A leucine on a strand of the target, a DUF7693 domain-containing protein from Pseudomonas, lay where two loops of a nanobody met. Every structure and binding effect described here was computed, not measured.

Target: MKTLTTREVYQQLRDAAMGTRPLRRVGQTSQNGLQNVDIDGWLLTLEVIENSPNRCLHCLCPDGREGSFESWLRTDPVSLLSGWEDAQIERLLGEAAESDTELQGAGRL

Starting nanobody: QLQLVESGGGLVQAGGSMRLSCAASRNTGDYYMGWHRQAPGKQRELVAKILLSNTVYADSVKGRFTISRDNTKNTVYLQMNSLKVEDTAVYYCAALDELINPAYWGQGTQVTVSS

The predicted pose of the binder on its target:
Amino acid sequence: MKTLTTREVYQQLRDAAMGTRPLRRVGQTSQNGLQNVDIDGWLLTLEVIENSPNRCLHCLCPDGREGSFESWLRTDPVSLLSGWEDAQIERLLGEAAESDTELQGAGRL
Amino acid sequence: QLQLVESGGGLVQAGGSMRLSCAASRNTGDYYMGWHRQAPGKQRELVAKILLSNTVYADSVKGRFTISRDNTKNTVYLQMNSLKVEDTAVYYCAALDELINPAYWGQGTQVTVSS
Repeated sequence: MKTLTTREVYQQLRDAAMGTRPLRRVGQTSQNGLQNVDIDGWLLTLEVIENSPNRCLHCLCPDGREGSFESWLRTDPVSLLSGWEDAQIERLLGEAAESDTELQGAGRL
Repeated sequence: QLQLVESGGGLVQAGGSMRLSCAASRNTGDYYMGWHRQAPGKQRELVAKILLSNTVYADSVKGRFTISRDNTKNTVYLQMNSLKVEDTAVYYCAALDELINPAYWGQGTQVTVSS
């Protein structure tokens, strides 16, 4: 089974940054800063620092192929982001985090 | 703290079918959930895992086993068809925590396939 390449996964991040593929958080960010995200069916595990993506540690695509930081020989998909693309991903991750906080506060009736 | 309880194991004839269930103590829809197995004298190995609708199977079970989940019941299933004697093992439900490696394990359920 062929593993996912760094470029295949980067393209999902690029499309999300451009707004042509939806990105959503799957679950909460862990204590160690790991966040699963769903980009139009592609499941990425991102390491995040204050909503900024630092590394991509794992991806599982819809057809069952996987990639990991080790299989990419430490040249991961986040490392391929331009500064603009990085900023868009950070914005998208930050918007989802603010929504989670507001929902908790808005539940009083 | 997540608790996982497997059920459905037992004795089955080769060529038969069996469905395992894993009940979770809370919602696990946002976690990778999986089944692993360990035959006597062997290392524990991944059988299948699932997050959302994305699945991975070990080559030895592809086409025979199906992992699925029902998030309304906090339950993950493993449907095992065309069972072979080499499928005999203790089957464990597992949840991957934040590092994509299993962090929570059930107690295991024995599956024995007789010829």

Numbering is sequential along each chain, without an antibody scheme. That leucine, target L60, touched binder Y32 in CDR1 and N54 and V56 in CDR2. Nearby, binder K49 formed a salt bridge with target E66. All replacements were made in the binder, and each variant was compared with the baseline, the best design up to that point.

## E98G

In CDR3, E98 lay against target S30 and hydrogen-bonded to N32. Think of E98G as a large downgrade to predicted binding. No reliable pose emerged, perhaps because this version of the loop needed the glutamate's support.

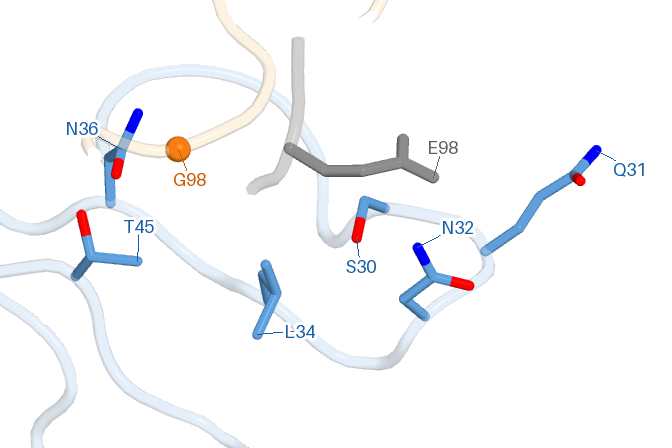
E98G near target S30, N32 and T45, with the old side chain gray, the new residue orange and the target blue. Only one of the repeated predictions is pictured each time, with dashes for its possible hydrogen bonds; the text goes by what most predictions agree on, which may be fewer bonds.

## N54I

N54 hydrogen-bonded to the backbone of target G41, L60 and C61 while resting on L43 and L60. N54I was flagged as probably far looser than the baseline. The nanobody could not be placed confidently, plausibly because isoleucine's side chain cannot form hydrogen bonds.

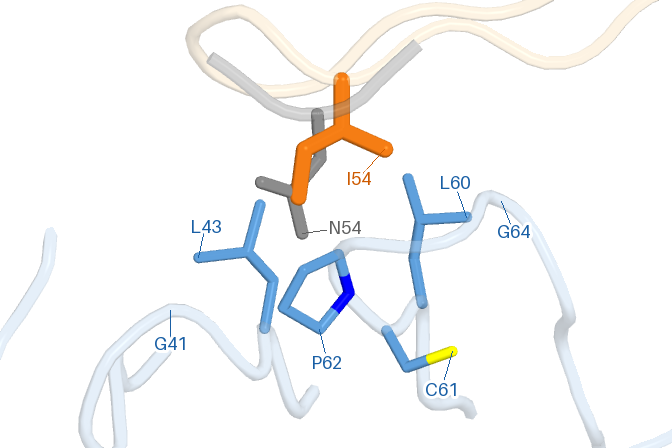
N54I beside target G41, L43, L60 and C61.

## L52W/V56S/L99S

Binder L52 touched target D38 and L43, V56 met target L60 and E66, and L99 met target L34. All told, the L52W/V56S/L99S variant was predicted to bind much more weakly. Its pose was uncertain; tryptophan's bulk or the serines' poorer packing could have been responsible.

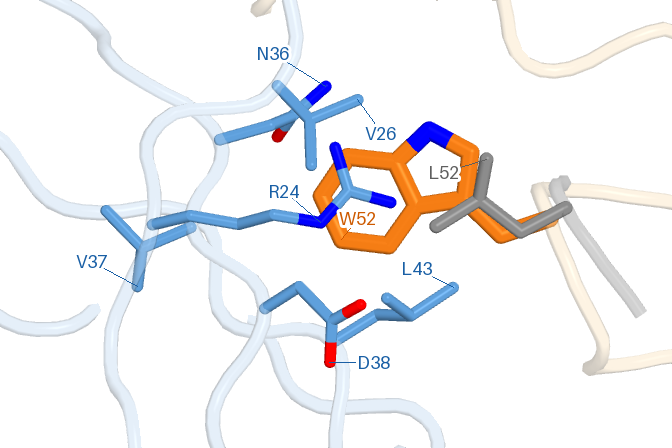
L52W, overlaid on the earlier pose, near target V26, D38 and L43.

## I100T

I100T put a smaller, polar side chain where CDR3 leaned on target H58. What followed was a large enhancement of predicted binding, and this became the baseline.

T100 only grazed H58, but other contacts shifted. Binder E98 left target S30 and N32, packed against N36 and hydrogen-bonded through its own backbone to T45, while binder L51 reached target V26. Shedding the isoleucine probably let CDR3 settle against the target's strands.

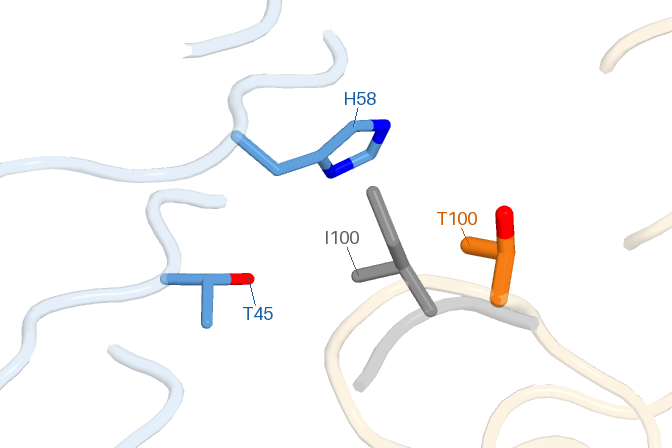
I100T near target T45 and H58.

## L96F/E98S/T100Y

Binder L96 had no consistent partner, E98 engaged target L34, N36 and T45, and T100 brushed target H58. According to the prediction, L96F/E98S/T100Y made the nanobody far worse at holding the target. No dependable pose remained to separate possible crowding by the aromatic rings from loss of the glutamate.

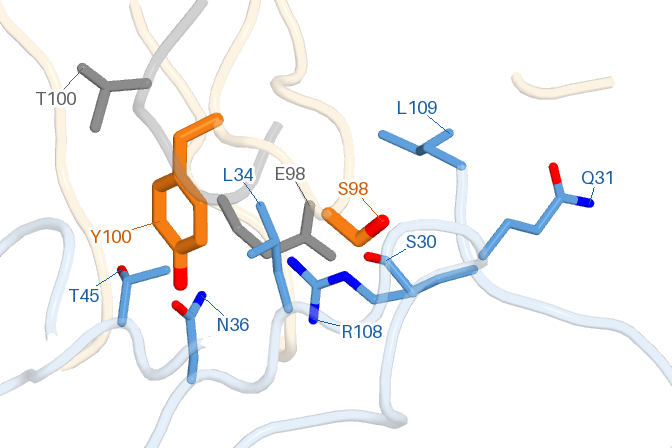
E98S and T100Y, overlaid on the earlier pose, near target L34, N36 and T45.

## Y31E/E98G/T100G

In CDR1, Y31 lay on target R108 and L109, hydrogen-bonding to the latter's backbone; binder E98 and T100 sat as just described. Following Y31E/E98G/T100G, predicted binding was enhanced, and all three replacements were carried forward.

Neither E31 nor G100 held a steady contact, but G98 kept the backbone bond to target T45, and binder L52 gained target V26. E98G, so costly earlier, may have been tolerated because that bond needed no side chain. No single replacement could be credited.

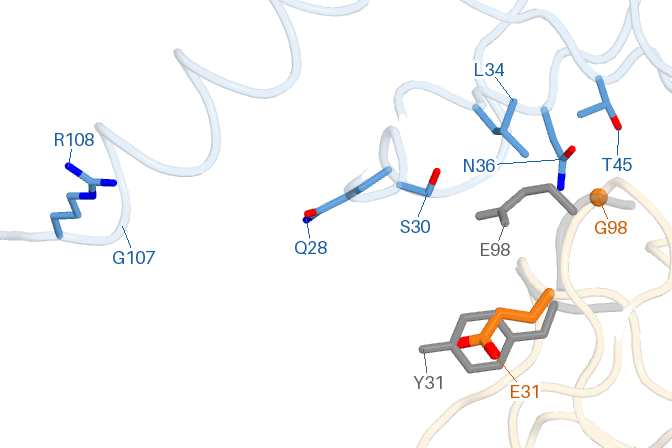
E98G and Y31E, with target L34, N36, T45 and R108.

## Y32N

Binder Y32 rested on target L60. Y32N amounted to a steep downgrade in computed binding. With no trustworthy pose, the likeliest reading was that a small amide could not cover the leucine as an aromatic ring had.

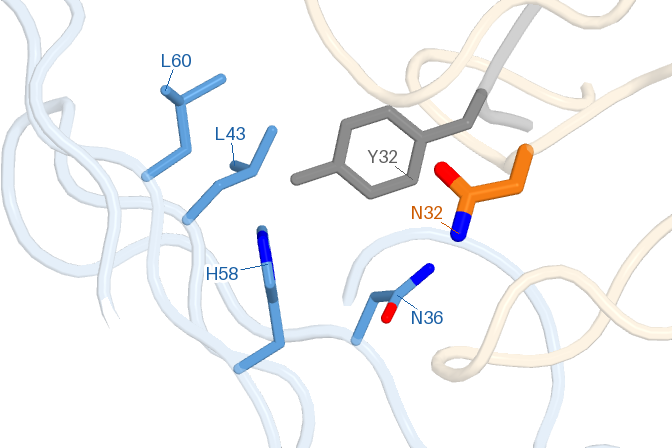
Y32N near target L43, H58 and L60.

## D30Y/L51N/L52F

Binder D30, L51 and L52 all touched target V26, and respectively G27, L43 and D38. D30Y/L51N/L52F came up as probably much looser than the baseline in the prediction. The complex was poorly defined; a polar residue on this hydrophobic patch, or the added rings, may have spoiled the fit.

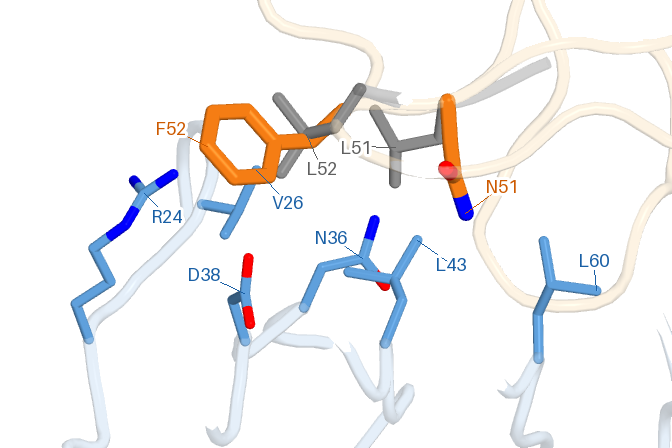
L52F and L51N near target V26, D38 and L43.

## V56L

Binder V56 sat against target L60 and E66. Overall, the V56L variant was predicted to bind more strongly, and it became the baseline. L56 kept the same partners, so the contacts alone did not explain the gain; the longer side chain may have filled the space more snugly.

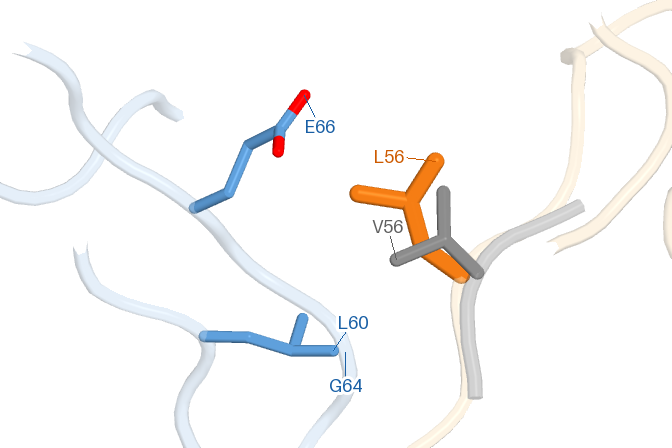
V56L beside target L60, G64 and E66.

## N54L/G98P/L99F

N54L/G98P/L99F changed the asparagine bonded to the target backbone, the glycine bonded to target T45, and the leucine on target L34 and L57. The predicted consequence was severely impaired binding. No convincing pose was found. Leucine lacks a side-chain amide and proline a backbone NH, so either polar attachment could have suffered.

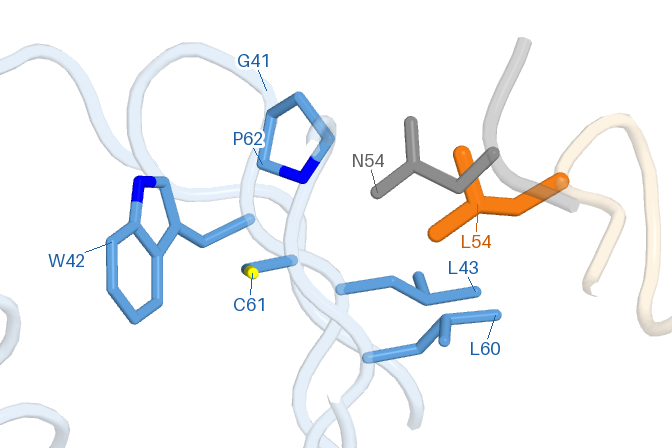
N54L near target G41, L43, L60 and C61.

## D30I/N54G/G98H

Binder D30 lay on target V26 and G27, N54 held the target backbone, and G98 bonded to target T45. By the calculation, D30I/N54G/G98H left the nanobody much less able to hold on. Its placement was unresolved. Losing the asparagine was a reasonable suspect, though it was not isolated here.

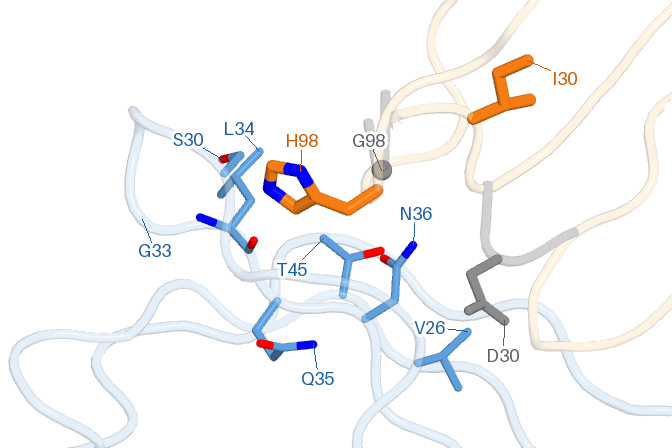
G98H and D30I, overlaid on the earlier pose, near target V26, L34 and T45.

## G98D

Binder G98 met target T45 through its backbone alone. After G98D, predicted binding was sharply reduced.

D98 kept that bond and touched target L34. Binder Y32 gained target H58, and binder L56 and D59 reached target M1. However, binder D30 and L51 both lost target V26, and D30 also lost G27. Accommodating a carboxylate so near the backbone may have tipped the nanobody off that patch.

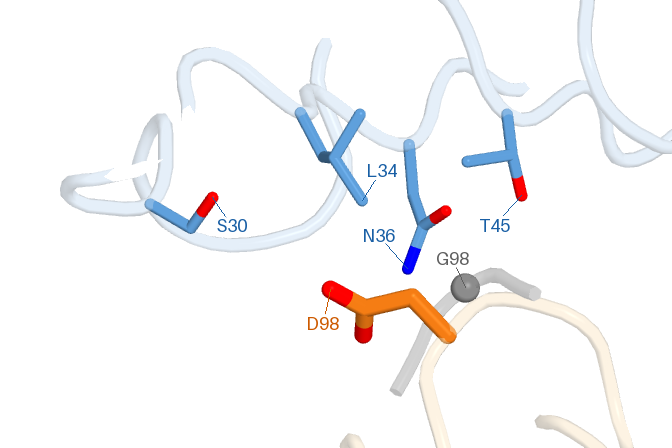
G98D near target L34, N36 and T45.

## L51F/N54Q/L99I

Binder L51 covered target V26 and L43, N54 bonded to target G41, L60 and C61, and L99 touched target L34 and L57. Consider L51F/N54Q/L99I a major downgrade to modelled binding.

F51 added target N36, but Q54 kept only the hydrogen bond to G41, despite reaching target P62, and I99 lost L34. Even these conservative replacements apparently had unsuitable lengths or shapes, though their shares of the loss were unclear.

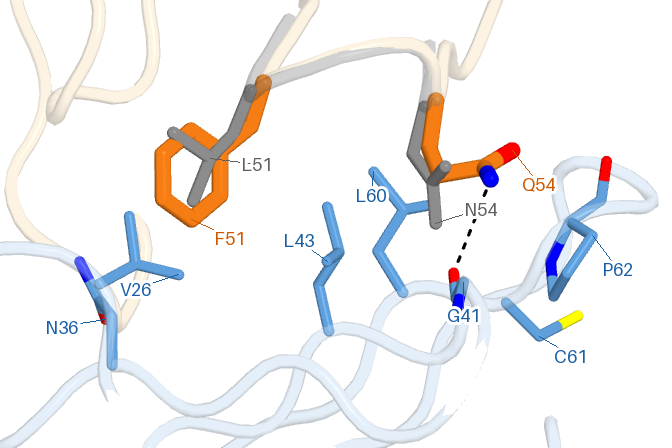
N54Q and L51F near target V26, N36, G41 and L60.

## T55W

In CDR2, T55 skimmed target L60 and G64. The prediction flagged T55W as probably looser than the baseline. Tryptophan made the same marginal contacts, which left the decline unexplained.

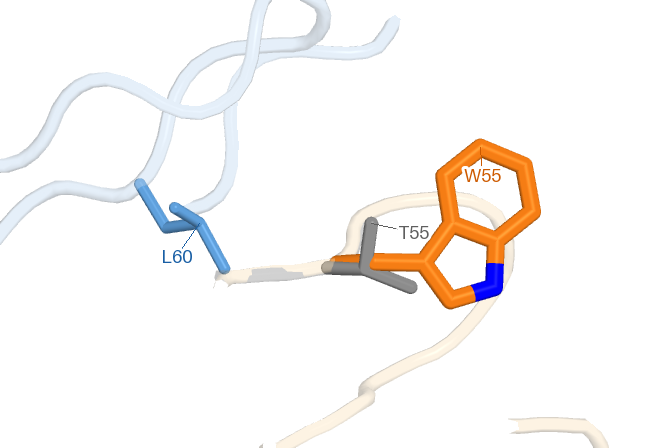
T55W near target L60.

## D30S/N54T/L56G

Binder D30 touched target V26 and G27, N54 gripped the target backbone, and L56 covered target L60 and E66. Taken together, D30S/N54T/L56G was predicted to bind more weakly.

S30 lost G27, T54 hydrogen-bonded only to G41, and G56 scarcely reached L60. Binder Y32 picked up target L43, apparently too little to offset the thinner packing and lost bonds.

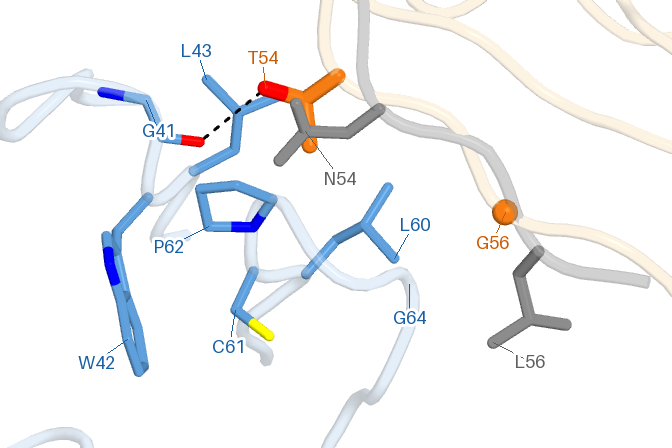
N54T and L56G near target G41, L43, L60 and C61.

## G98Q

G98Q added a long, neutral side chain where the binder backbone met target T45. What followed for predicted binding was essentially no net effect, and the baseline stood.

Q98 kept that bond, packed against target L34 and N36, and hydrogen-bonded to S30 and the L34 backbone. The cost of ordering and desolvating glutamine may have cancelled these gains.

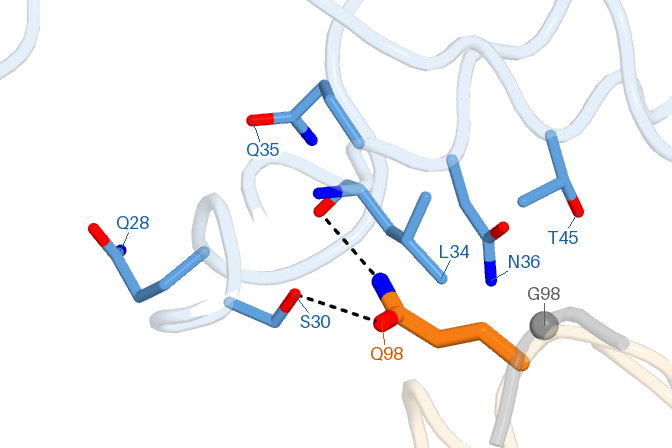
G98Q near target S30, L34, N36 and T45.

## The best design and what the target favored

The best design carried Y31E/V56L/E98G/I100G, with position 100 having passed through threonine. It had a confidently modelled interface and was predicted to bind far better than the start.

Final nanobody: QLQLVESGGGLVQAGGSMRLSCAASRNTGDEYMGWHRQAPGKQRELVAKILLSNTLYADSVKGRFTISRDNTKNTVYLQMNSLKVEDTAVYYCAALDGLGNPAYWGQGTQVTVSS

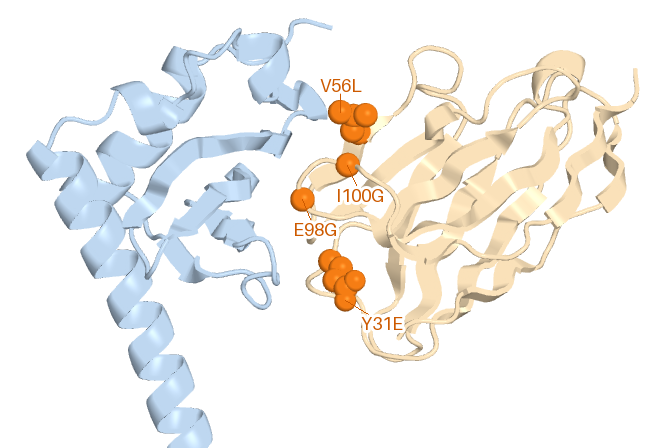
The final complex, with the target pale blue, the binder pale orange and side chains differing from the start as orange spheres.

The predictions favored a binder that surrounded target L60, with an aromatic Y32, leucine over valine at 56, and N54 hydrogen-bonding to the neighboring target backbone. Binder L51 and L52 on target V26 and L43, and binder L99 on target L34 and L57, supplied further hydrophobic packing, although these leucines, like D30, were only replaced in combinations. The salt bridge from binder K49 to target E66 persisted but was never tested.

In CDR3, the predictions favored a small residue at 100 and a backbone hydrogen bond from 98 to target T45, with glycine or glutamine serving about equally once that bond had formed. They disfavored aspartate at 98, tryptophan at 55, asparagine at 32, and every variant that gave up N54.